Changes to an antibody Fv against an Azospirillum nucleotidyltransferase domain

A tyrosine set among the aspartates and leucines of a helix marks the binding site on this nucleotidyltransferase domain-containing protein from Azospirillum sp. A second helical tyrosine and a third in a loop complete a surface that is both aromatic and acidic. All structures, and all judgments of whether a change strengthens, weakens or maintains binding, come from computation rather than measurement.

Target sequence: MPDTLTKKVPDPLALDVVRELKARLQRRFGDRLVAVYLFGSRARGDHRPDSDTDVAVFLEEEENDPVEERYDVIDDSYDLLLERGLYIQPWTLPEGARQDPRRYRCGPLVASILRDGIQV

Starting Fv: VH: EVKLVESGGGLVKPGGSLKLSCAASGFTFRNHQMSWVRQTPEKRLEWVVSIYPRGEALYLDSVKGRFTVSRDNARNILYLQMTSLRSEDTAMYFCARIKVTPGTLNYRLDVWGAGTSVTVSS VL: DVLMTQTPLSLPVSLGDQASISCRSSQTLLKSNGTTQLDWFLQKPGQSPKLLIYKVSERASGVPDRFSGSGSGTDFTLKISRVEAEDLGVYYCFQMINRQGTFGGGTKLEIK

Folding the sequences together gives this model.
């Protein structure tokens, strides 16, 4: 039989934690939060117990302090690590990179997320 | 018992380099933010850098571009790579653990090592 | 930069006295989540600093109740109700409101 019969599924705990992260980020950023994706090994189902939970967070671009916003996302993710025990690696990404990855240095990562990630 | 043990301090000339280490034990190192704090000969305390579990770091402005914090979560070691050292970098360098109250994101430097001495002198 | 100003620089006391140390910040230390991030440390001679008080008024583990912290906005006070010999050393206030920390200049508590 082909290996497709052993196909892995996304980590259900990771999906639950990422949905909660999305809810917290929605309260923080409102309409500026455009999309949240689970990606990486926990989306593929080939993770180890100590694997990161890779999360992409797409925000509308503004003339705000983007470093401060990145750390706001990191802090919300860190709070969930403390509460749920799941090690989150957040990636705060500009929404423009979803629309046109070729314009951004993060474009290859974003293309991979759009291809293989799970929008929550 | 939570323990932080710094090493790698010494005497170095201006413009030189030095790498500090902090060996951590007694807690889940990979879940904690960590910090380097220094104390000058005048007894002033200066926060130098903090690092998140995944390696994101924030630096004191005067050390940006010269100091690089890193961590080895498998070995429970925090590092500080110092380059382009200046006389004003002379200090006792402390490793500290950051504890966070869940839900408030209030950070505190709850455990400190004994420090390692760095002297930058001609 | 958030500047932290401590007064006095030196505080001579007799054992058993009440001691009061002031810390003033150049900006409010109230975070957007409604909490205030102001900590106090004691460094005894020959030792590293130890956390005494966090979040203005919360005593760290093992800290006696003769230590109390108070204040809001930009003005904060550490009080010691009855100074004991083990309380001597240098006290520092500390903030990390914008993820970058600054310490006050220190207050040396010493015997008259």
């Amino acid at each position: 039989m082909p290996d497709t019969l052993t196909k892995k599924v996304p980590d259900p705990l990771a999906l639950d934690v990422v949905r909660e992260l999305k809810a917290r980020l929605q309260r923080r950023f409102g309409d500026r939060l455009v999309a949240v994706y689970l990606f990486g090994s926990r989306a593929r189902g080939d993770h180890r117990p100590d694997s990161d939970t890779d999360v992409a967070v797409f925000l509308e671009e503004e003339e705000n302090d983007p470093v401060e916003e990145r750390y706001d996302v990191i802090d919300d993710s860190y709070d969930l690590l403390l509460e749920r025990g799941l090690y989150i690696q957040p990636w705060t990404l500009p929404e423009g990179a979803r629309q046109d990855p070729r314009r951004y240095r993060c474009g290859p990562l974003v293309a991979s997320i759009l291809r293989d990630g799970i929008q929550v | 018992e939570v323990k932080l043990v710094e090493s790698g301090g010494g005497l170095v000339k201006p413009g030189g380099s030095l790498k500090l280490s902090c060996a951590a034990s007694g807690f889940t190192f990979r879940n904690h933010q960590m910090s380097w704090v220094r104390q000058t000969p005048e007894k002033r305390l200066e926060w130098v850098v903090s690092i998140y579990p995944r390696g994101e770091a924030l630096y004191l402005d005067s050390v940006k571009g010269r100091f690089t914090v890193s961590r080895d979560n498998a070995r429970n070691i925090l590092y500080l790579q110092m380059t382009s050292l200046r006389s004003e970098d002379t200090a006792m360098y402390f490793c500290a653990r950051i504890k966070v109250t869940p839900g408030t994101l209030n950070y505190r430097l709850d455990v400190w090592g004994a420090g390692t001495s760095v002297t930058v002198s001609s | 930069d958030v500047l932290m100003t401590q007064t006095p620089l030196s505080l001579p006391v007799s054992l058993g006295d009440q001691a009061s140390i002031s810390c003033r910040s150049s900006q409010t230390l109230l975070k957007s989540n409604g909490t205030t991030q102001l900590d106090w440390f004691l460094q005894k001679p020959g030792q590293s600093p130890k956390l005494l008080i966090y979040k203005v008024s919360e005593r760290a583990s093992g800290v006696p109740d003769r230590f109390s912290g108070s204040g809001s906005g930009t003005d904060f006070t550490l009080k010691i109700s009855r100074v004991e010999a083990e309380d001597l050393g240098v006290y520092y206030c500390f903030q990390m409101i914008n993820r970058q920390g600054t310490f006050g200049g220190g207050t040396k508590l010493e015997i008259k």

Residues are numbered sequentially along each chain, not by an antibody scheme. In the starting model, CDR-H1 meets target Y78 and L81, while CDR-H2 stretches from target Y71 to Y87. CDR-H3 lies along target D75, Y78, D79 and L82. The light chain contributes R99 of CDR-L3, which contacts target Y71 and forms salt bridges with E68, D72 and D75.

Round 1. Heavy R30->S/R54->F leaves predicted binding essentially unchanged, and the starting design is retained. In CDR-H1, the backbone hydrogen bond from heavy R30 to target Y87 dwindles to a marginal contact. In CDR-H2, heavy R54 has a salt bridge to target D52 and contacts with Y87 and Q89, whereas the phenylalanine packs against target I74 and P90. Heavy E56 also gains a salt bridge to target R70 and a hydrogen bond to Y71, so gains may offset losses.

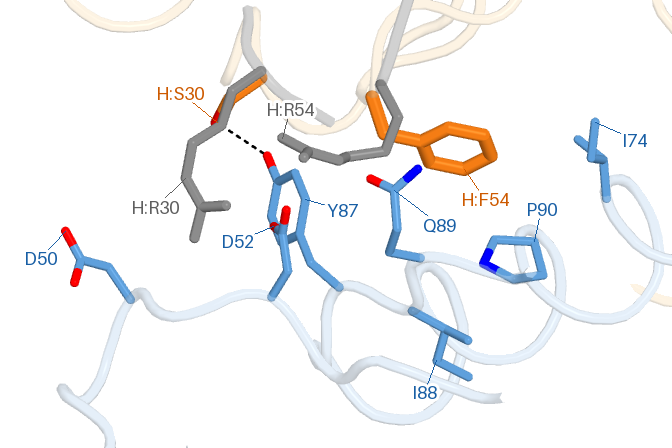
Heavy R30->S/R54->F near target D52, I74, Y87, Q89 and P90, with old side chains in gray, new ones in orange and target residues in blue. Throughout, dashed lines are the polar contacts of just the one model drawn; the text counts only contacts that most of the models share.

Round 2. Heavy N31->T is favored by the calculation and becomes the best design so far. Both residues hydrogen bond to target Y78 through the backbone, an interaction that needs no particular side chain. The threonine loses the asparagine's packing against target L81, and heavy P53 loses a backbone hydrogen bond to target Y87. These contacts do not explain the improvement.

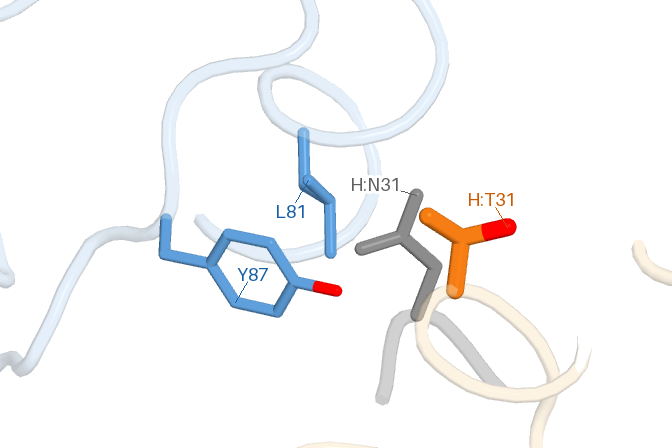
Heavy N31->T beside target L81 and Y87.

Round 3. With heavy Q33->L/R54->G, predicted affinity rises, and both changes are carried forward. At CDR-H1 position 33, leucine gives up a backbone hydrogen bond to target Y78 but still packs against it, offering a nonpolar partner to the aromatic residue. Glycine at heavy 54 trades the salt bridge to target D52 and packing on Y87 for a backbone hydrogen bond to Y87. Its flexibility may help the loop settle there, although the two contributions cannot be separated.

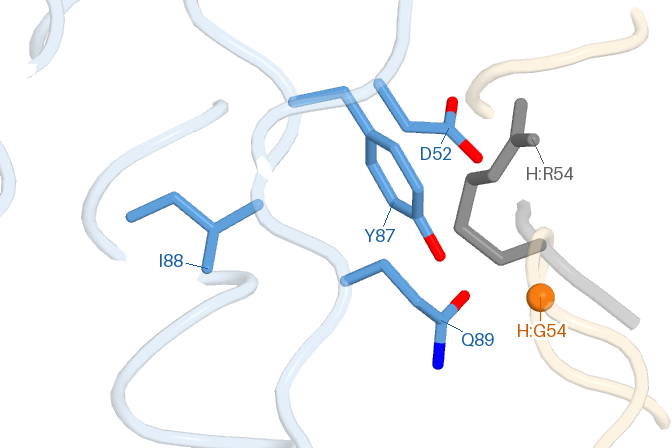
Heavy R54->G with target D52, Y87, I88 and Q89.

Round 4. Heavy L33->F/E56->I comes out behind in the prediction and is discarded. The phenylalanine reaches target Y71 and I74 as well as Y78. The isoleucine in CDR-H2 keeps the glutamate's packing on target Y71 and I74, adding contact with R70 and a backbone hydrogen bond to Y71. Heavy R30 and T31 gain contacts too. However, heavy Y52 loses its hydrogen bond to target D75, heavy P53 its packing on Y78, and heavy G54 its bond to Y87. The new hydrophobic bulk may push CDR-H2 out of position.

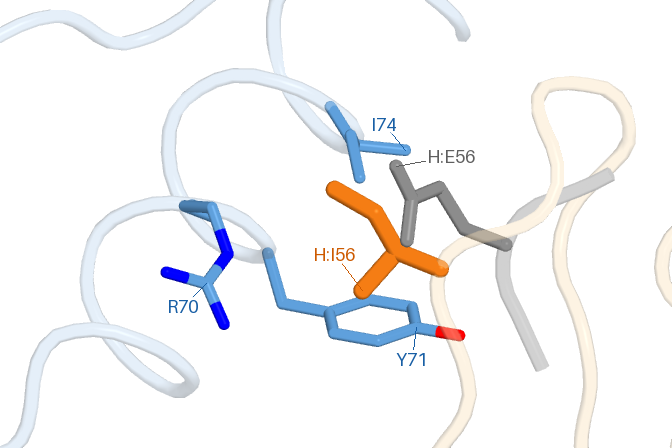
Heavy E56->I beside target R70, Y71 and I74.

Round 5. Predicted binding is improved by heavy T31->N/Y107->R, which becomes the best design so far. The restored asparagine makes the same contacts with target Y78 and L81 that threonine makes in the preceding best model. In CDR-H3, arginine replaces the tyrosine's hydrogen bond to target D75 with a salt bridge. A positive charge suits this acidic helix and is the likelier source of the gain, given that round 2 favors threonine at heavy 31, but the arginine change is not tested alone.

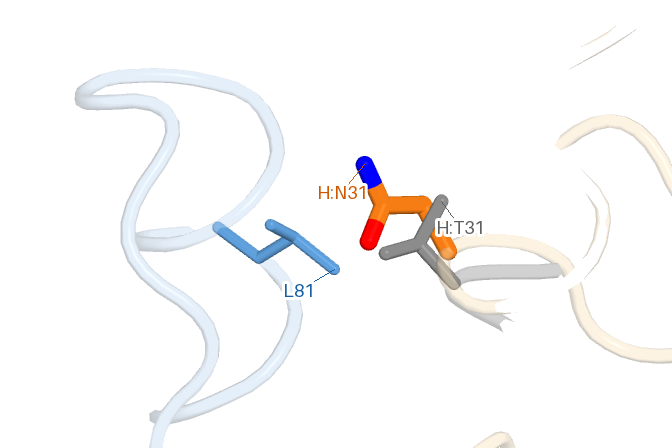
Heavy T31->N next to target L81.

Round 6. Heavy R107->K is predicted to be tolerated, with no clear gain, so arginine stays. Lysine preserves the salt bridge to target D75. This suggests that the position needs a positive charge on a long side chain more than the particular geometry of a guanidinium group.

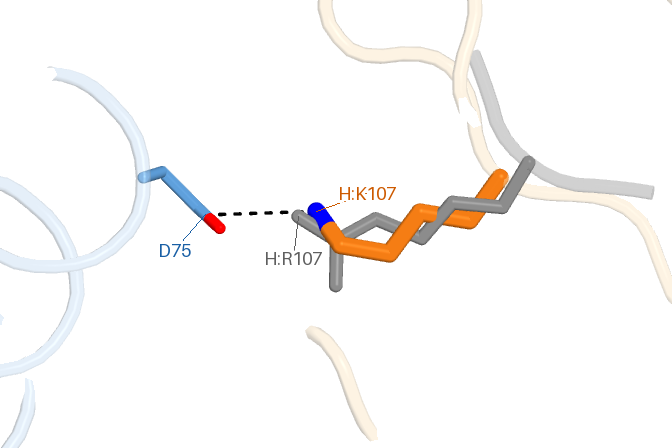
Heavy R107->K with target D75.

Round 7. Predicted affinity holds about level with heavy H32->W, and histidine is kept. Either side chain at this CDR-H1 position only grazes target Y78. The larger ring finds no additional contact, which probably explains why it matters so little.

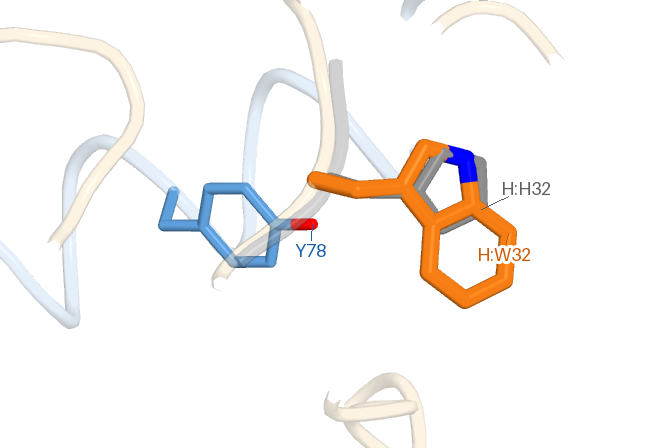
Heavy H32->W near target Y78.

Round 8. Heavy L33->W/L58->N is strongly disfavored by the calculation and is dropped. Tryptophan still packs against target Y78, and the asparagine in CDR-H2 adds a hydrogen bond to its packing on target Y71. Heavy E56 exchanges a hydrogen bond to target Q89 for a salt bridge to R70, while heavy Y52 stops packing against D75. Crowding by the indole, or a polar amide where leucine covered a tyrosine, could account for the penalty.

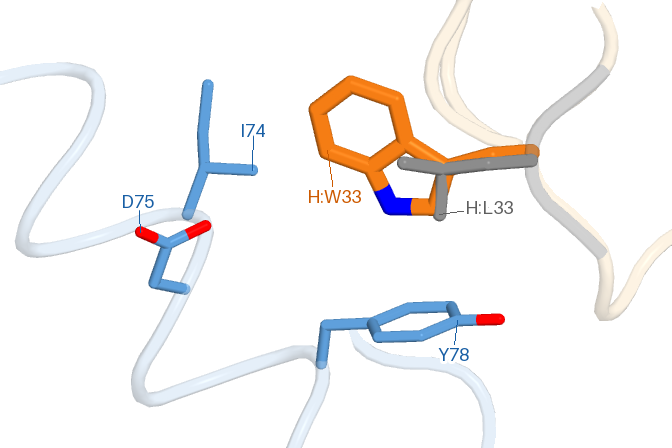
Heavy L33->W among target I74, D75 and Y78.

Round 9. Heavy G103->N/light R99->S sharply reduces predicted binding and is not adopted. The variant cannot be placed reliably on the target, so its contacts are unknown. In the best design so far, heavy G103 in CDR-H3 makes a backbone hydrogen bond to target D79, and light R99 packs against target Y71 while pairing with D72 and D75. Serine can supply neither that reach nor that charge, a plausible cause, though replacing the glycine may also distort CDR-H3.

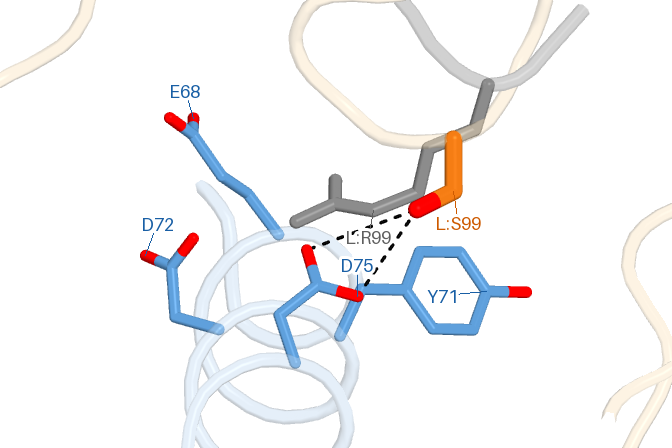
Light R99->S with target E68, Y71, D72 and D75.

Round 10. Heavy V100->F/P102->N is predicted to be highly damaging, and both original CDR-H3 residues remain. Phenylalanine contacts target Y78 and L82 just as valine does, but asparagine has no persistent contact to replace the proline's packing on L82. The hydrogen bonds from heavy G103 to target D79 and from heavy E56 to target Q89 also disappear. A compact valine and a rigid proline may hold the loop in a shape that fits this nonpolar patch.

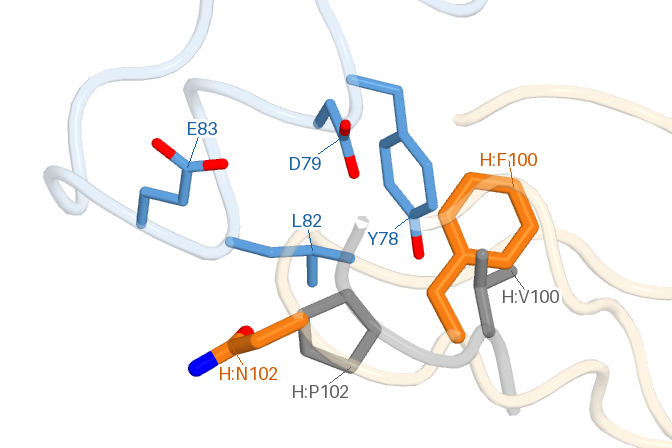
Heavy V100->F/P102->N beside target Y78, D79, L82 and E83.

Round 11. Predicted affinity falls steeply with heavy P53->L/L58->F, which is set aside. Both CDR-H2 positions keep their partners: target Y78 and Y87 for heavy 53, and target Y71 for heavy 58. Only the bond between heavy E56 and target Q89 is lost, which hardly explains so large an effect. Losing the proline's backbone constraint or overfilling either position might contribute.

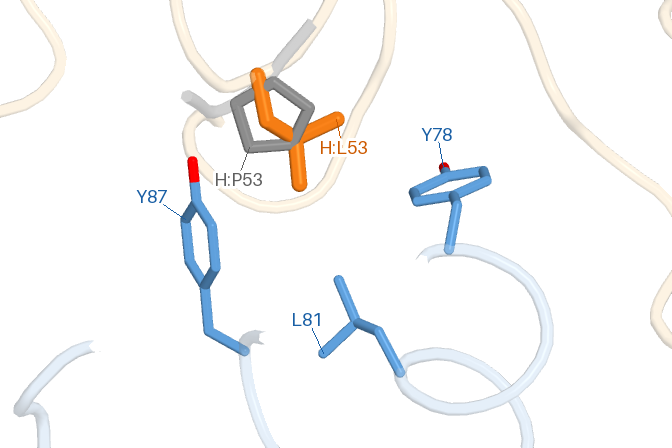
Heavy P53->L among target Y78, L81 and Y87.

Round 12. Heavy L105->Q makes little difference to predicted binding, and leucine is retained. This CDR-H3 leucine packs against target D75 and D79. Glutamine keeps the D75 packing and hydrogen bonds to the D75 backbone and to D79, while heavy P102 gains contact with target E83. The new bonds may only repay the cost of removing water from the amide.

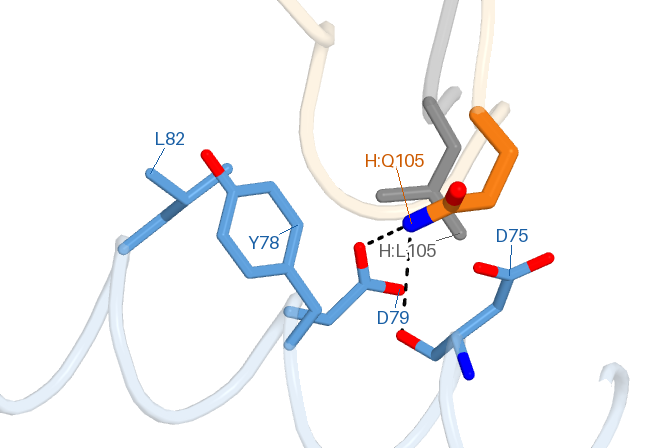
Heavy L105->Q with target D75, Y78, D79 and L82.

Round 13. The calculation disfavors heavy G54->D/A57->G, so the best design so far stands. Both CDR-H2 positions keep their backbone hydrogen bonds, to target Y87 and Y71 respectively, and the aspartate also packs against Y87. Heavy E56 leaves target Q89 to bond with R70 and Y71. An extra negative charge near an acidic surface, or a looser backbone at heavy 57, may outweigh the added contacts.

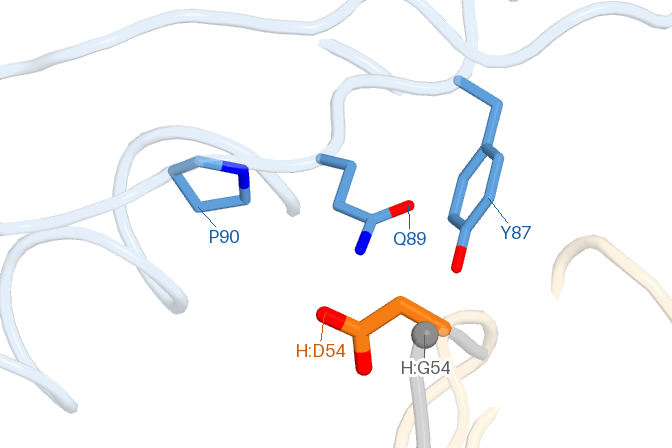
Heavy G54->D near target Y87, Q89 and P90.

Round 14. Heavy L33->P/G54->L reduces predicted binding and is not carried forward. Proline still packs against target Y78, while the new leucine exchanges the glycine's hydrogen bond for packing on target D52, Y87 and Q89. Heavy R30 and N31 gain contacts with target Y87, but heavy P53 loses that partner and N31 loses target L81. Heavy E56 again shifts from target Q89 to R70. The rearrangement suggests a poorer fit of both loops, which either change could cause.

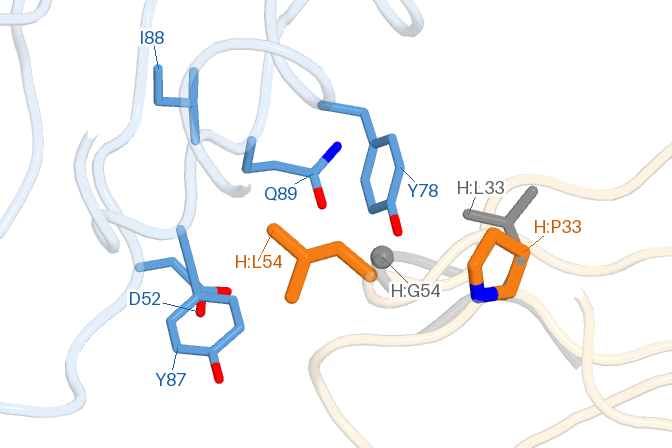
Heavy L33->P/G54->L with target D52, Y78, Y87, I88 and Q89.

Round 15. Heavy L33->G/L58->T comes out far behind in the prediction and is discarded. Glycine makes a backbone hydrogen bond to target Y78 but has no side chain to pack against it, and the smaller threonine still touches target Y71. Heavy R30 and P53 gain hydrogen bonds to target D50 and Y87, and heavy E56 switches from target Q89 to R70. These polar gains apparently cannot compensate for thinner hydrophobic cover over two tyrosines.

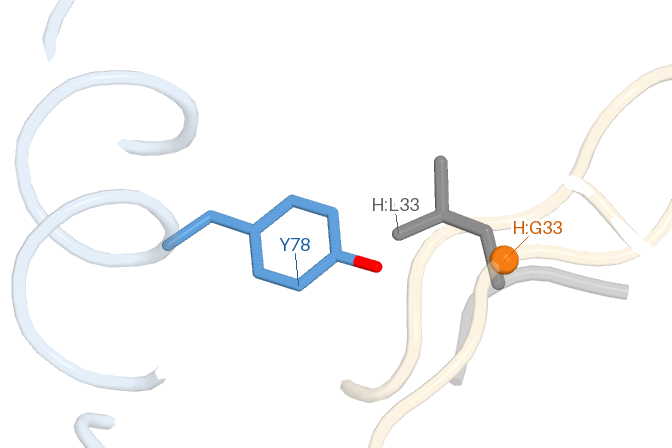
Heavy L33->G beside target Y78.

The best design overall is that of round 5, which differs from the start by heavy Q33->L/R54->G/Y107->R. Its predicted binding is greatly improved, and its interface is modelled with confidence.

Final Fv: VH: EVKLVESGGGLVKPGGSLKLSCAASGFTFRNHLMSWVRQTPEKRLEWVVSIYPGGEALYLDSVKGRFTVSRDNARNILYLQMTSLRSEDTAMYFCARIKVTPGTLNRRLDVWGAGTSVTVSS VL: DVLMTQTPLSLPVSLGDQASISCRSSQTLLKSNGTTQLDWFLQKPGQSPKLLIYKVSERASGVPDRFSGSGSGTDFTLKISRVEAEDLGVYYCFQMINRQGTFGGGTKLEIK

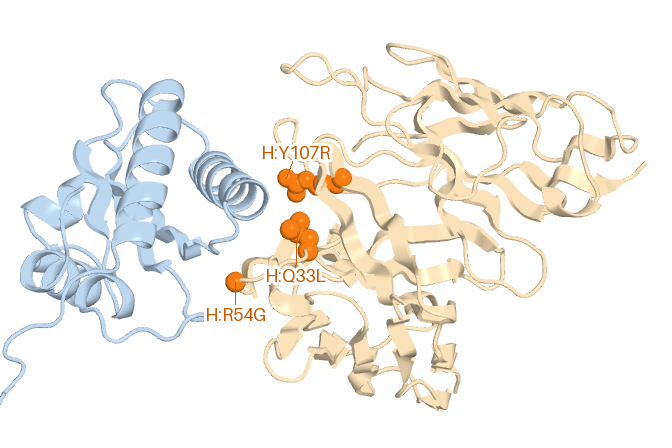
The final complex, with the target in pale blue, the binder in pale orange and side chains that differ from the start as orange spheres.

The predictions favor moderately sized nonpolar residues around the target's tyrosines. Heavy L33, P53 and V100 surround target Y78, heavy Y52 and L58 cover target Y71, and heavy V100 and P102 meet target L82. The acidic patch favors positive charge, with light R99 pairing with target D72 and D75, and arginine or lysine at heavy 107 pairing with D75. Glycines at heavy 54 and 103 provide backbone hydrogen bonds to target Y87 and D79. Heavy 32 accepts histidine or tryptophan, and heavy 105 accepts leucine or glutamine.

The calculations argue against large aromatics at heavy 33, 58 or 100, shrinking the leucines at heavy 33 and 58, replacing the prolines at heavy 53 and 102, placing aspartate or leucine at heavy 54, and removing the charge of light R99. Each of these cautions rests on paired changes, so the individual costs remain uncertain. Across the site, preserving loop fit and charge pairing appears to count for more in the predictions than adding contacts.